Biochemist: The target is an HTH cro/C1-type domain-containing protein from Fastidiosibacteraceae, possibly just one domain of it: MRMNINAYSHLKEMLGERLTLAMAVRSIRETDNISQGDMAKQLNVTQAYLSDIENRRKMISPKKAAEIADILGQSQKQFIRLAIQDLLDRDGLHYDVDLHDVA

The starting binder is a nanobody, numbered sequentially along its chain: QVQLQESGGGLVQAGGSLRLSCTVSGRTASNYAIGWFRQAAGKGREFVAAMNVNSGSTYHTDSVKGRFTISKDSAKNTMYLQMNSLKPEDTAVYYCAHISLVKRGGELVLSFNWGQGTQVTVSS

Computed backbone of the complex, before any changes:
Amino acid sequence: MRMNINAYSHLKEMLGERLTLAMAVRSIRETDNISQGDMAKQLNVTQAYLSDIENRRKMISPKKAAEIADILGQSQKQFIRLAIQDLLDRDGLHYDVDLHDVA
Amino acid sequence: QVQLQESGGGLVQAGGSLRLSCTVSGRTASNYAIGWFRQAAGKGREFVAAMNVNSGSTYHTDSVKGRFTISKDSAKNTMYLQMNSLKPEDTAVYYCAHISLVKRGGELVLSFNWGQGTQVTVSS
């Protein structure tokens, strides 16, 4: 039986591990079979910068997360949420980030 | 396509131990995790334990923490579930799964490829 479950919503409850921005970016790149160098070009960043993101050596701003989401065809809201959550997690702040559209 | 074969199931007394094996073949680069799930008769399939194959991090459901240990032998492409202090409620078919984080239809999803399962029966 093959099953597909939305990763933004369900990774923690299924595997006990929170989805990080690094995991999302790496998985999208690897699914599309794109090298770090080529994806860095698509994102208009250096390969070193992308490597730092994918290996969790660099946290990115909500604005940069939104820009990356647009280029990768992903929800800005989800990428912004992941970026903010990563910052809280890095600093040992035990909160769940949730984002709601403003009217 | 990843192919998975479980082994090591059987009948064991309560308090006993078993080691399940999952041999992985056909696997290429993009793995996220290999995990163990179980399904008791008449119930849904539930998560037991998983290992992120890149980091080696492991995760266990609360009911098996301290009793079950997931490990791997990279030279043999084999994942193990060591089950100690077994209880009758651990009786189930145990499935190995390859769990991938992938983009499908524009969405980031967890995709599961299952083995055939191995029966574990714990007698009281």

Where does it sit?

Structural biologist: The binder's CDR3 runs alongside the target's N-terminal stretch, with Leu108, Leu110 and Phe112 pairing backbones with target Ala7, Ile5 and Met3. The site extends over the target's Leu11 to Glu17, the helix spanning Met23 to Asp32, and Gln74. All structures and effects on binding here are computed, not measured.

Biochemist: With that design as the reference, what does S30Y+N52K+V109W do?

Structural biologist: Predicted binding is essentially unchanged. In CDR1, Tyr30 trades a hydrogen bond to target Glu30 for packing against Glu30 and Thr31. Lys52 in CDR2 forms a salt bridge with target Glu17, and Trp109 in CDR3 reaches target Asn6. Hydrogen bonds lost elsewhere may offset these gains. The reference stays.

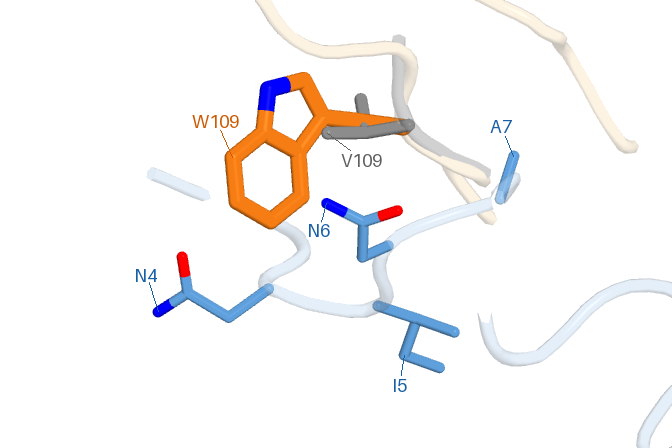
V109W, with the old side chain gray, the new one orange and target Asn4, Ile5, Asn6 and Ala7 blue. Only one of the repeated predictions is pictured each time, with dashes for its possible hydrogen bonds; the description keeps to bonds found in a majority of the models.

Biochemist: How about G106F+L110G?

Structural biologist: Predicted binding is far weaker, and no reliable placement emerges. Gly106 had a backbone hydrogen bond to target Gln74, while Leu110 lay against target Ala7, Leu11 and Met14. Either added bulk or lost packing could be responsible.

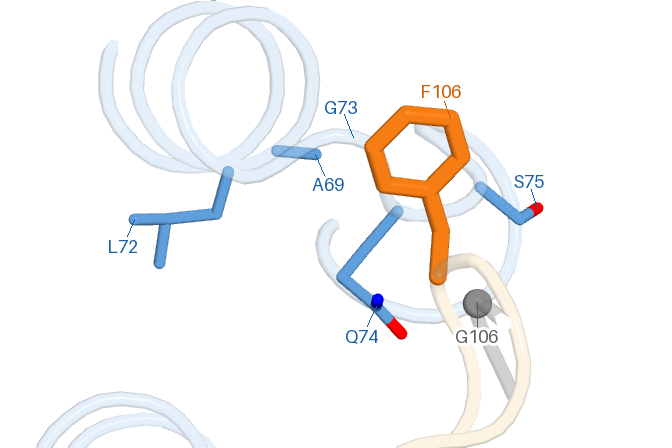
G106F overlaid on the earlier pose, near target Leu72, Gly73, Gln74 and Ser75.

Biochemist: And V109T+L110M+F112Q?

Structural biologist: Computed binding goes down sharply, again without a trustworthy pose. All three original side chains touched the target's N-terminal region. Making two of them polar plausibly suits that largely hydrophobic surface poorly.

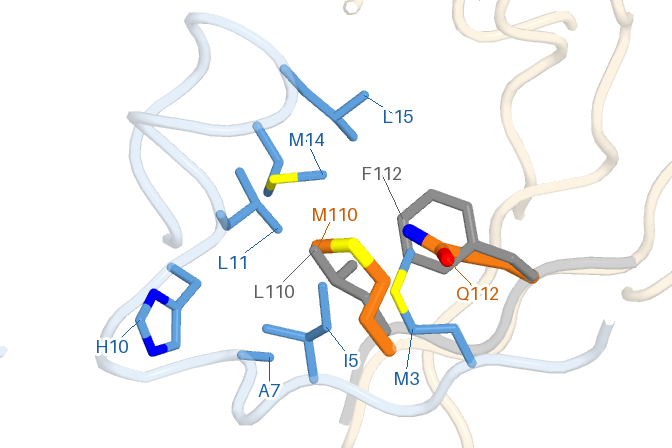
L110M+F112Q overlaid on the earlier pose, near target Met3, Ile5, Leu11 and Met14.

Biochemist: What happens with F112V+N113T?

Structural biologist: The pair is predicted to be tolerated, without displacing the reference. Val112 keeps the backbone pairing with target Met3 but no longer reaches Ile5 or Met14, and Thr113 loses the hydrogen bond to target Arg2. Binder Ile99 picks up target Met14, perhaps compensating.

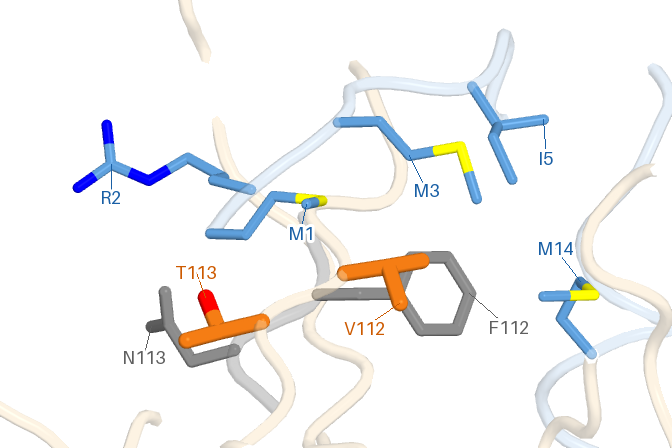
F112V+N113T beside target Met1, Arg2, Met3, Ile5 and Met14.

Biochemist: What about K103S alone?

Structural biologist: It outperforms the reference in silico and replaces it. Lys103 in CDR3 touched target Thr31 and formed a salt bridge with Asp32; serine instead hydrogen-bonds to target Gln74. Binder Gly106 gains backbone bonds to target Ser75 and Gln78, and binder Asn52 bonds to target Glu17, so the benefit may come from the nanobody resettling.

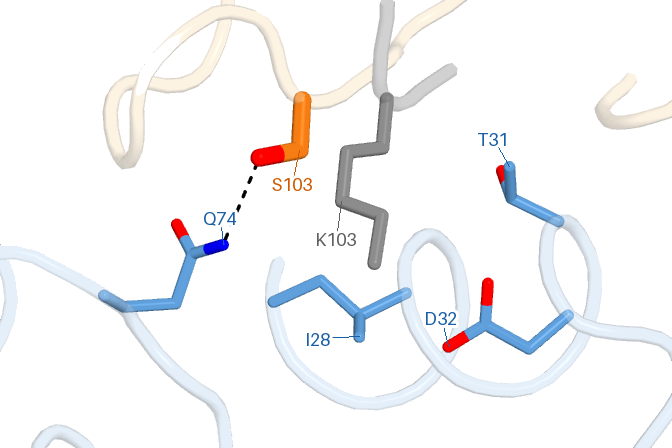
K103S with target Ile28, Thr31, Asp32 and Gln74.

Biochemist: Building on that, N52K+S103E+E107G?

Structural biologist: Predicted binding is much weaker, and the nanobody sits differently. The three positions lose their hydrogen bonds to target Glu17, Gln74 and Ser75, respectively, and Lys52 ends up against target Met14. Glu103 might be repelled by target Asp32, but the changes cannot be separated.

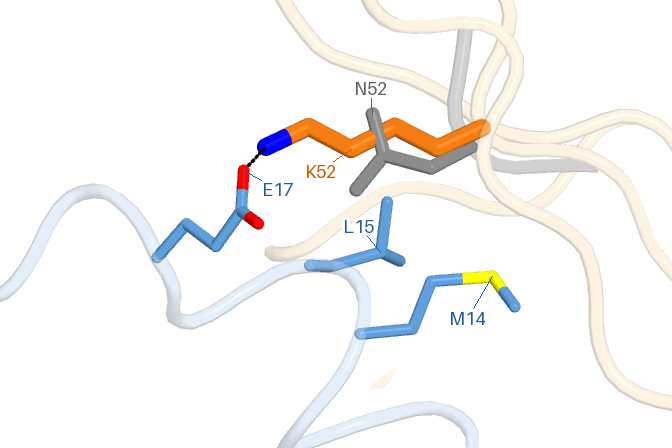
N52K near target Met14, Leu15 and Glu17, with the old binder overlaid on the new pose.

Biochemist: How does S57L+F112L fare?

Structural biologist: It underperforms in silico. Leu57 in CDR2 only grazes the target. Leu112 still touches target Met3 but loses the backbone pairing, along with Ile5 and Met14, and the pose shifts. Since valine was tolerated in another pairing, a smaller side chain alone is an incomplete explanation.

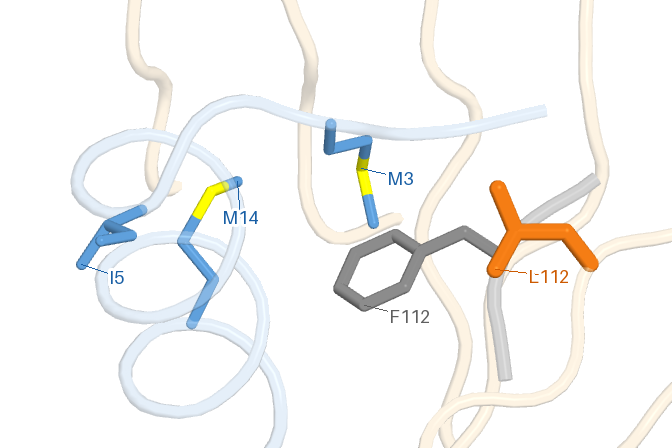
F112L beside target Met3, Ile5 and Met14.

Biochemist: And L101S+E107D?

Structural biologist: This candidate is predicted to be very damaging, and it adopts another pose. Leu101 in CDR3 rested against target Leu19, Met23 and Ser27, a patch that small, polar serine probably cannot cover. The shorter Asp107 also loses the hydrogen bond to target Ser75.

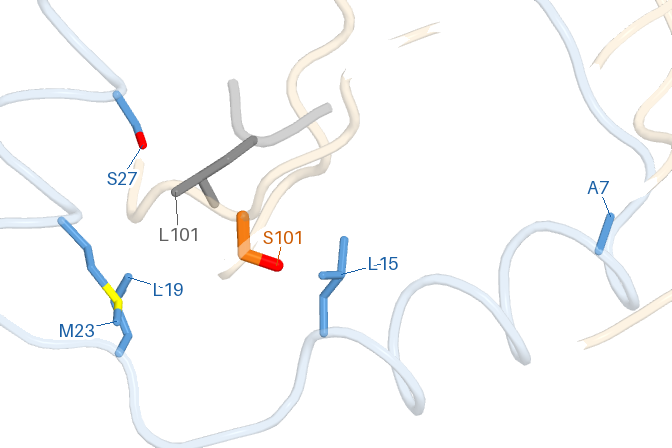
L101S with target Leu15, Leu19, Met23 and Ser27.

Biochemist: What comes of N54W+S103R?

Structural biologist: Predicted binding is improved, making this the reference. Asn54 in CDR2 had no stable contact, whereas tryptophan spreads over target Met23, Arg26, Ser27 and Glu30 and hydrogen-bonds to Glu30. Arg103 gives up target Gln74 but lies along Ile28 and Thr31, forms a salt bridge with Asp32 and bonds to the Leu72 backbone. Both changes plausibly contribute.

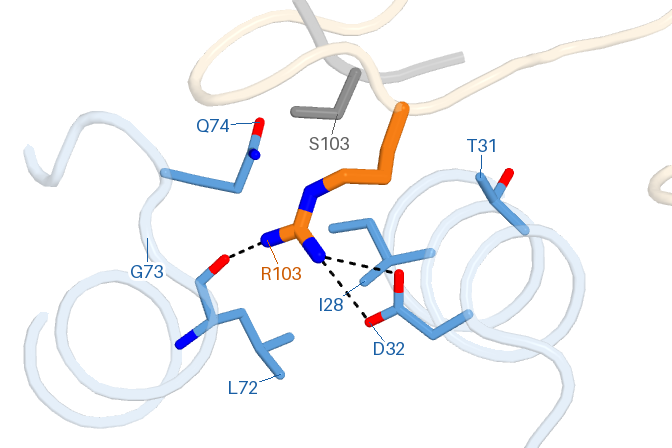
S103R with target Ile28, Thr31, Asp32, Leu72 and Gln74.

Biochemist: What does L110G do by itself?

Structural biologist: Computed binding goes down steeply. The backbone pairing with target Ile5 disappears, as does packing against Ile5 and Leu11; glycine merely brushes target Ala7. This single change suggests that leucine both fills a hydrophobic space and steadies the paired backbone.

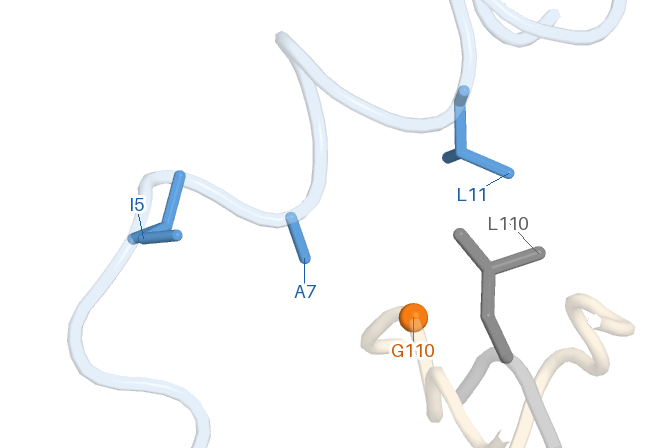
L110G beside target Ile5, Ala7 and Leu11.

Biochemist: How about N52Q+Y59F+E107P?

Structural biologist: Predicted binding is reduced. Asn52 and Tyr59 in CDR2 both hydrogen-bonded to target Glu17. Gln52 loses that contact, and Phe59 still touches Glu17 but lacks the hydroxyl. Pro107 is as peripheral as the glutamate was, so the lost bonds seem the likelier cause.

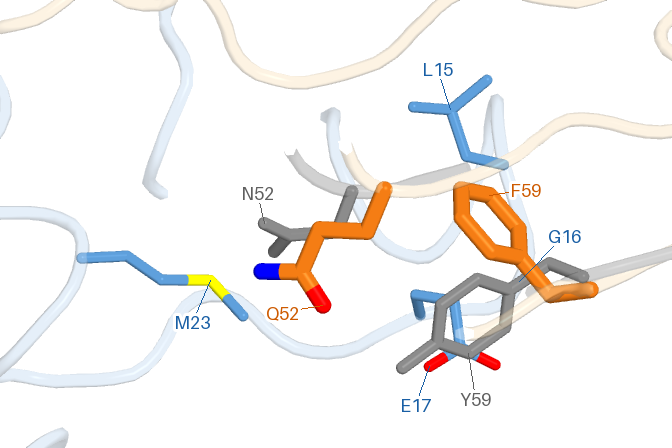
Y59F+N52Q with target Leu15, Gly16, Glu17 and Met23.

Biochemist: And R103V+G106Y+L108A?

Structural biologist: It underperforms badly in silico, in a different pose. Val103 loses arginine's whole network, including the salt bridge to target Asp32. Ala108 loses the backbone pairing with target Ala7 and packing against Tyr8, Ala24 and Ile28. Tyr106 reaches target Ser75, apparently too little to compensate.

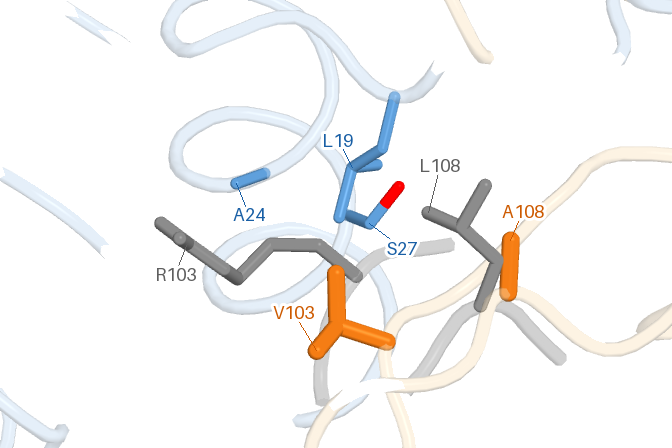
L108A+R103V near target Leu19, Ala24 and Ser27, with the old binder overlaid on the new pose.

Biochemist: What about N31Y+S55T+V109L?

Structural biologist: Predicted binding is stronger, and this becomes the reference. Leu109 settles against target Asn4, where valine had only glancing contacts with Ile5 and Ala7, and binder Leu108 gains target Ala7 and Leu19. Neither Tyr31 in CDR1 nor Thr55 in CDR2 holds a stable contact, and position 31 loses its backbone bond to target Glu30. The contacts do not clearly explain the gain.

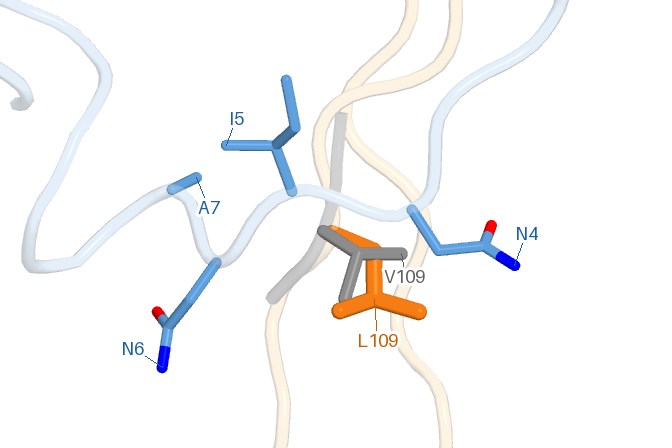
V109L beside target Asn4, Ile5, Asn6 and Ala7.

Biochemist: What does R103S do in this background?

Structural biologist: Computed binding goes down a long way. Serine bonds to target Gln74 again but surrenders Ile28, Thr31, Asp32 and Leu72. Serine beat lysine earlier, so positive charge alone seems insufficient. Arginine's reach and multiple hydrogen-bond donors probably matter, and the other changes made since may too.

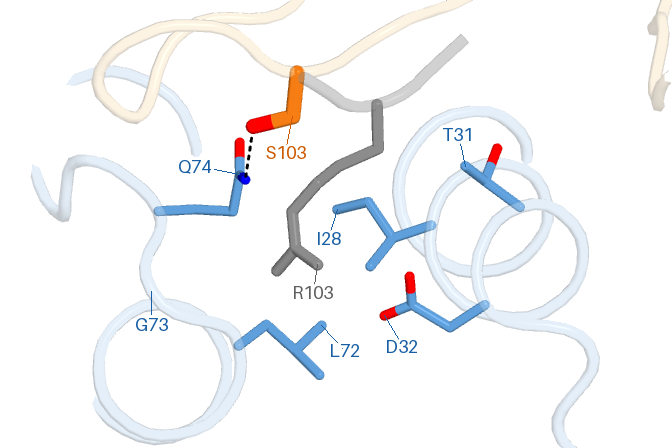
R103S with target Ile28, Thr31, Asp32, Leu72 and Gln74.

Biochemist: And L109Q+F112E?

Structural biologist: Predicted binding is greatly reduced, and the pose shifts. Gln109 lets go of target Asn4, while Glu112 leaves target Met14 and hydrogen-bonds to His10. As with the earlier polar changes here, lost hydrophobic contact is a plausible cause.

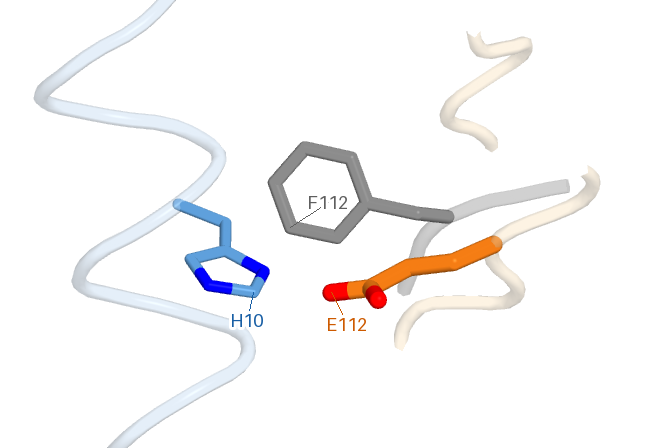
F112E beside target His10, with the old binder overlaid on the new pose.

Biochemist: How does Y32H+R104P turn out?

Structural biologist: It is predicted to be highly damaging. Tyr32 in CDR1 covered target Leu11, Leu15 and Met23, and the smaller, more polar histidine keeps none of them. Arg104 only skimmed target Asn4, but proline may distort CDR3: neighboring Arg103 loses its backbone bond to target Thr31.

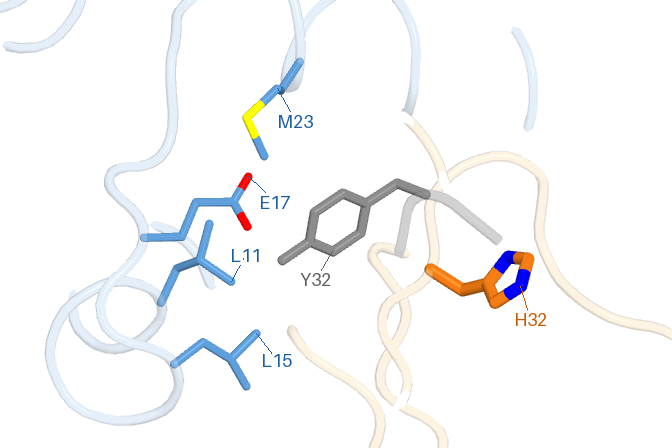
Y32H with target Leu11, Leu15, Glu17 and Met23.

Biochemist: What about V102I+L110F?

Structural biologist: Predicted binding is far weaker. Ile102 loses valine's faint contact with target Thr31. Phe110 keeps the pairing with target Ile5 and the contact with Leu11, but exchanges Met14 for Ala7. Binder Arg103 again loses its backbone bond to target Thr31. The ring may fit poorly, though these modest differences hardly explain so large a drop.

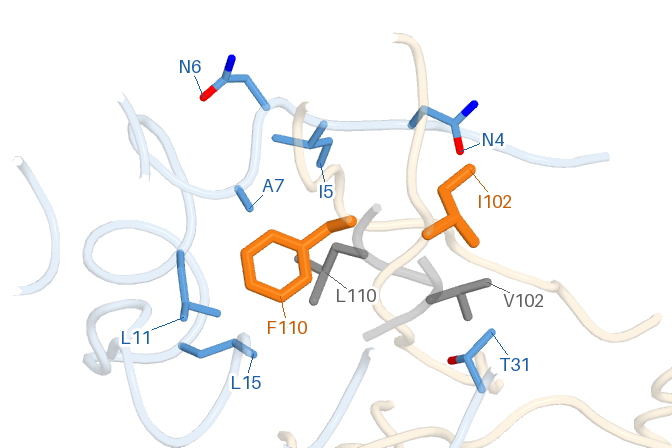
L110F+V102I with target Ile5, Ala7, Leu11 and Thr31.

Biochemist: Which design comes out best overall?

Structural biologist: The one carrying N31Y+N54W+S55T+K103R+V109L. It far outperforms the start in silico, with a confidently predicted interface. Its sequence is: QVQLQESGGGLVQAGGSLRLSCTVSGRTASYYAIGWFRQAAGKGREFVAAMNVWTGSTYHTDSVKGRFTISKDSAKNTMYLQMNSLKPEDTAVYYCAHISLVRRGGELLLSFNWGQGTQVTVSS

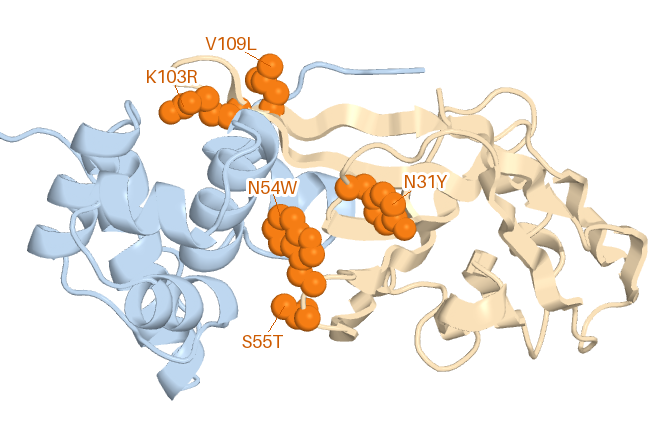
The final complex, with the target pale blue, the binder pale orange and side chains differing from the start as orange spheres.

Biochemist: So what does this target want from a binder?

Structural biologist: The predictions favor a CDR3 that pairs backbones with target Ile5 and Ala7, with leucines at binder positions 108 and 110 covering the adjoining hydrophobic surface. They also favor Arg103 reaching target Asp32 and the Leu72 backbone. Single changes support Leu110 and Arg103 most directly.

Combined changes suggest keeping binder Tyr32, Trp54 and Leu101 as bulky cover around target Met23, hydrogen-bond donors such as binder Asn52 and Tyr59 facing target Glu17, and hydrophobic side chains at binder positions 109 and 112.

The predictions argue against shrinking those leucines or putting polar side chains at 109 and 112. Candidates with an aromatic residue in place of binder Gly106 or Leu110 also fare poorly, though always alongside other changes.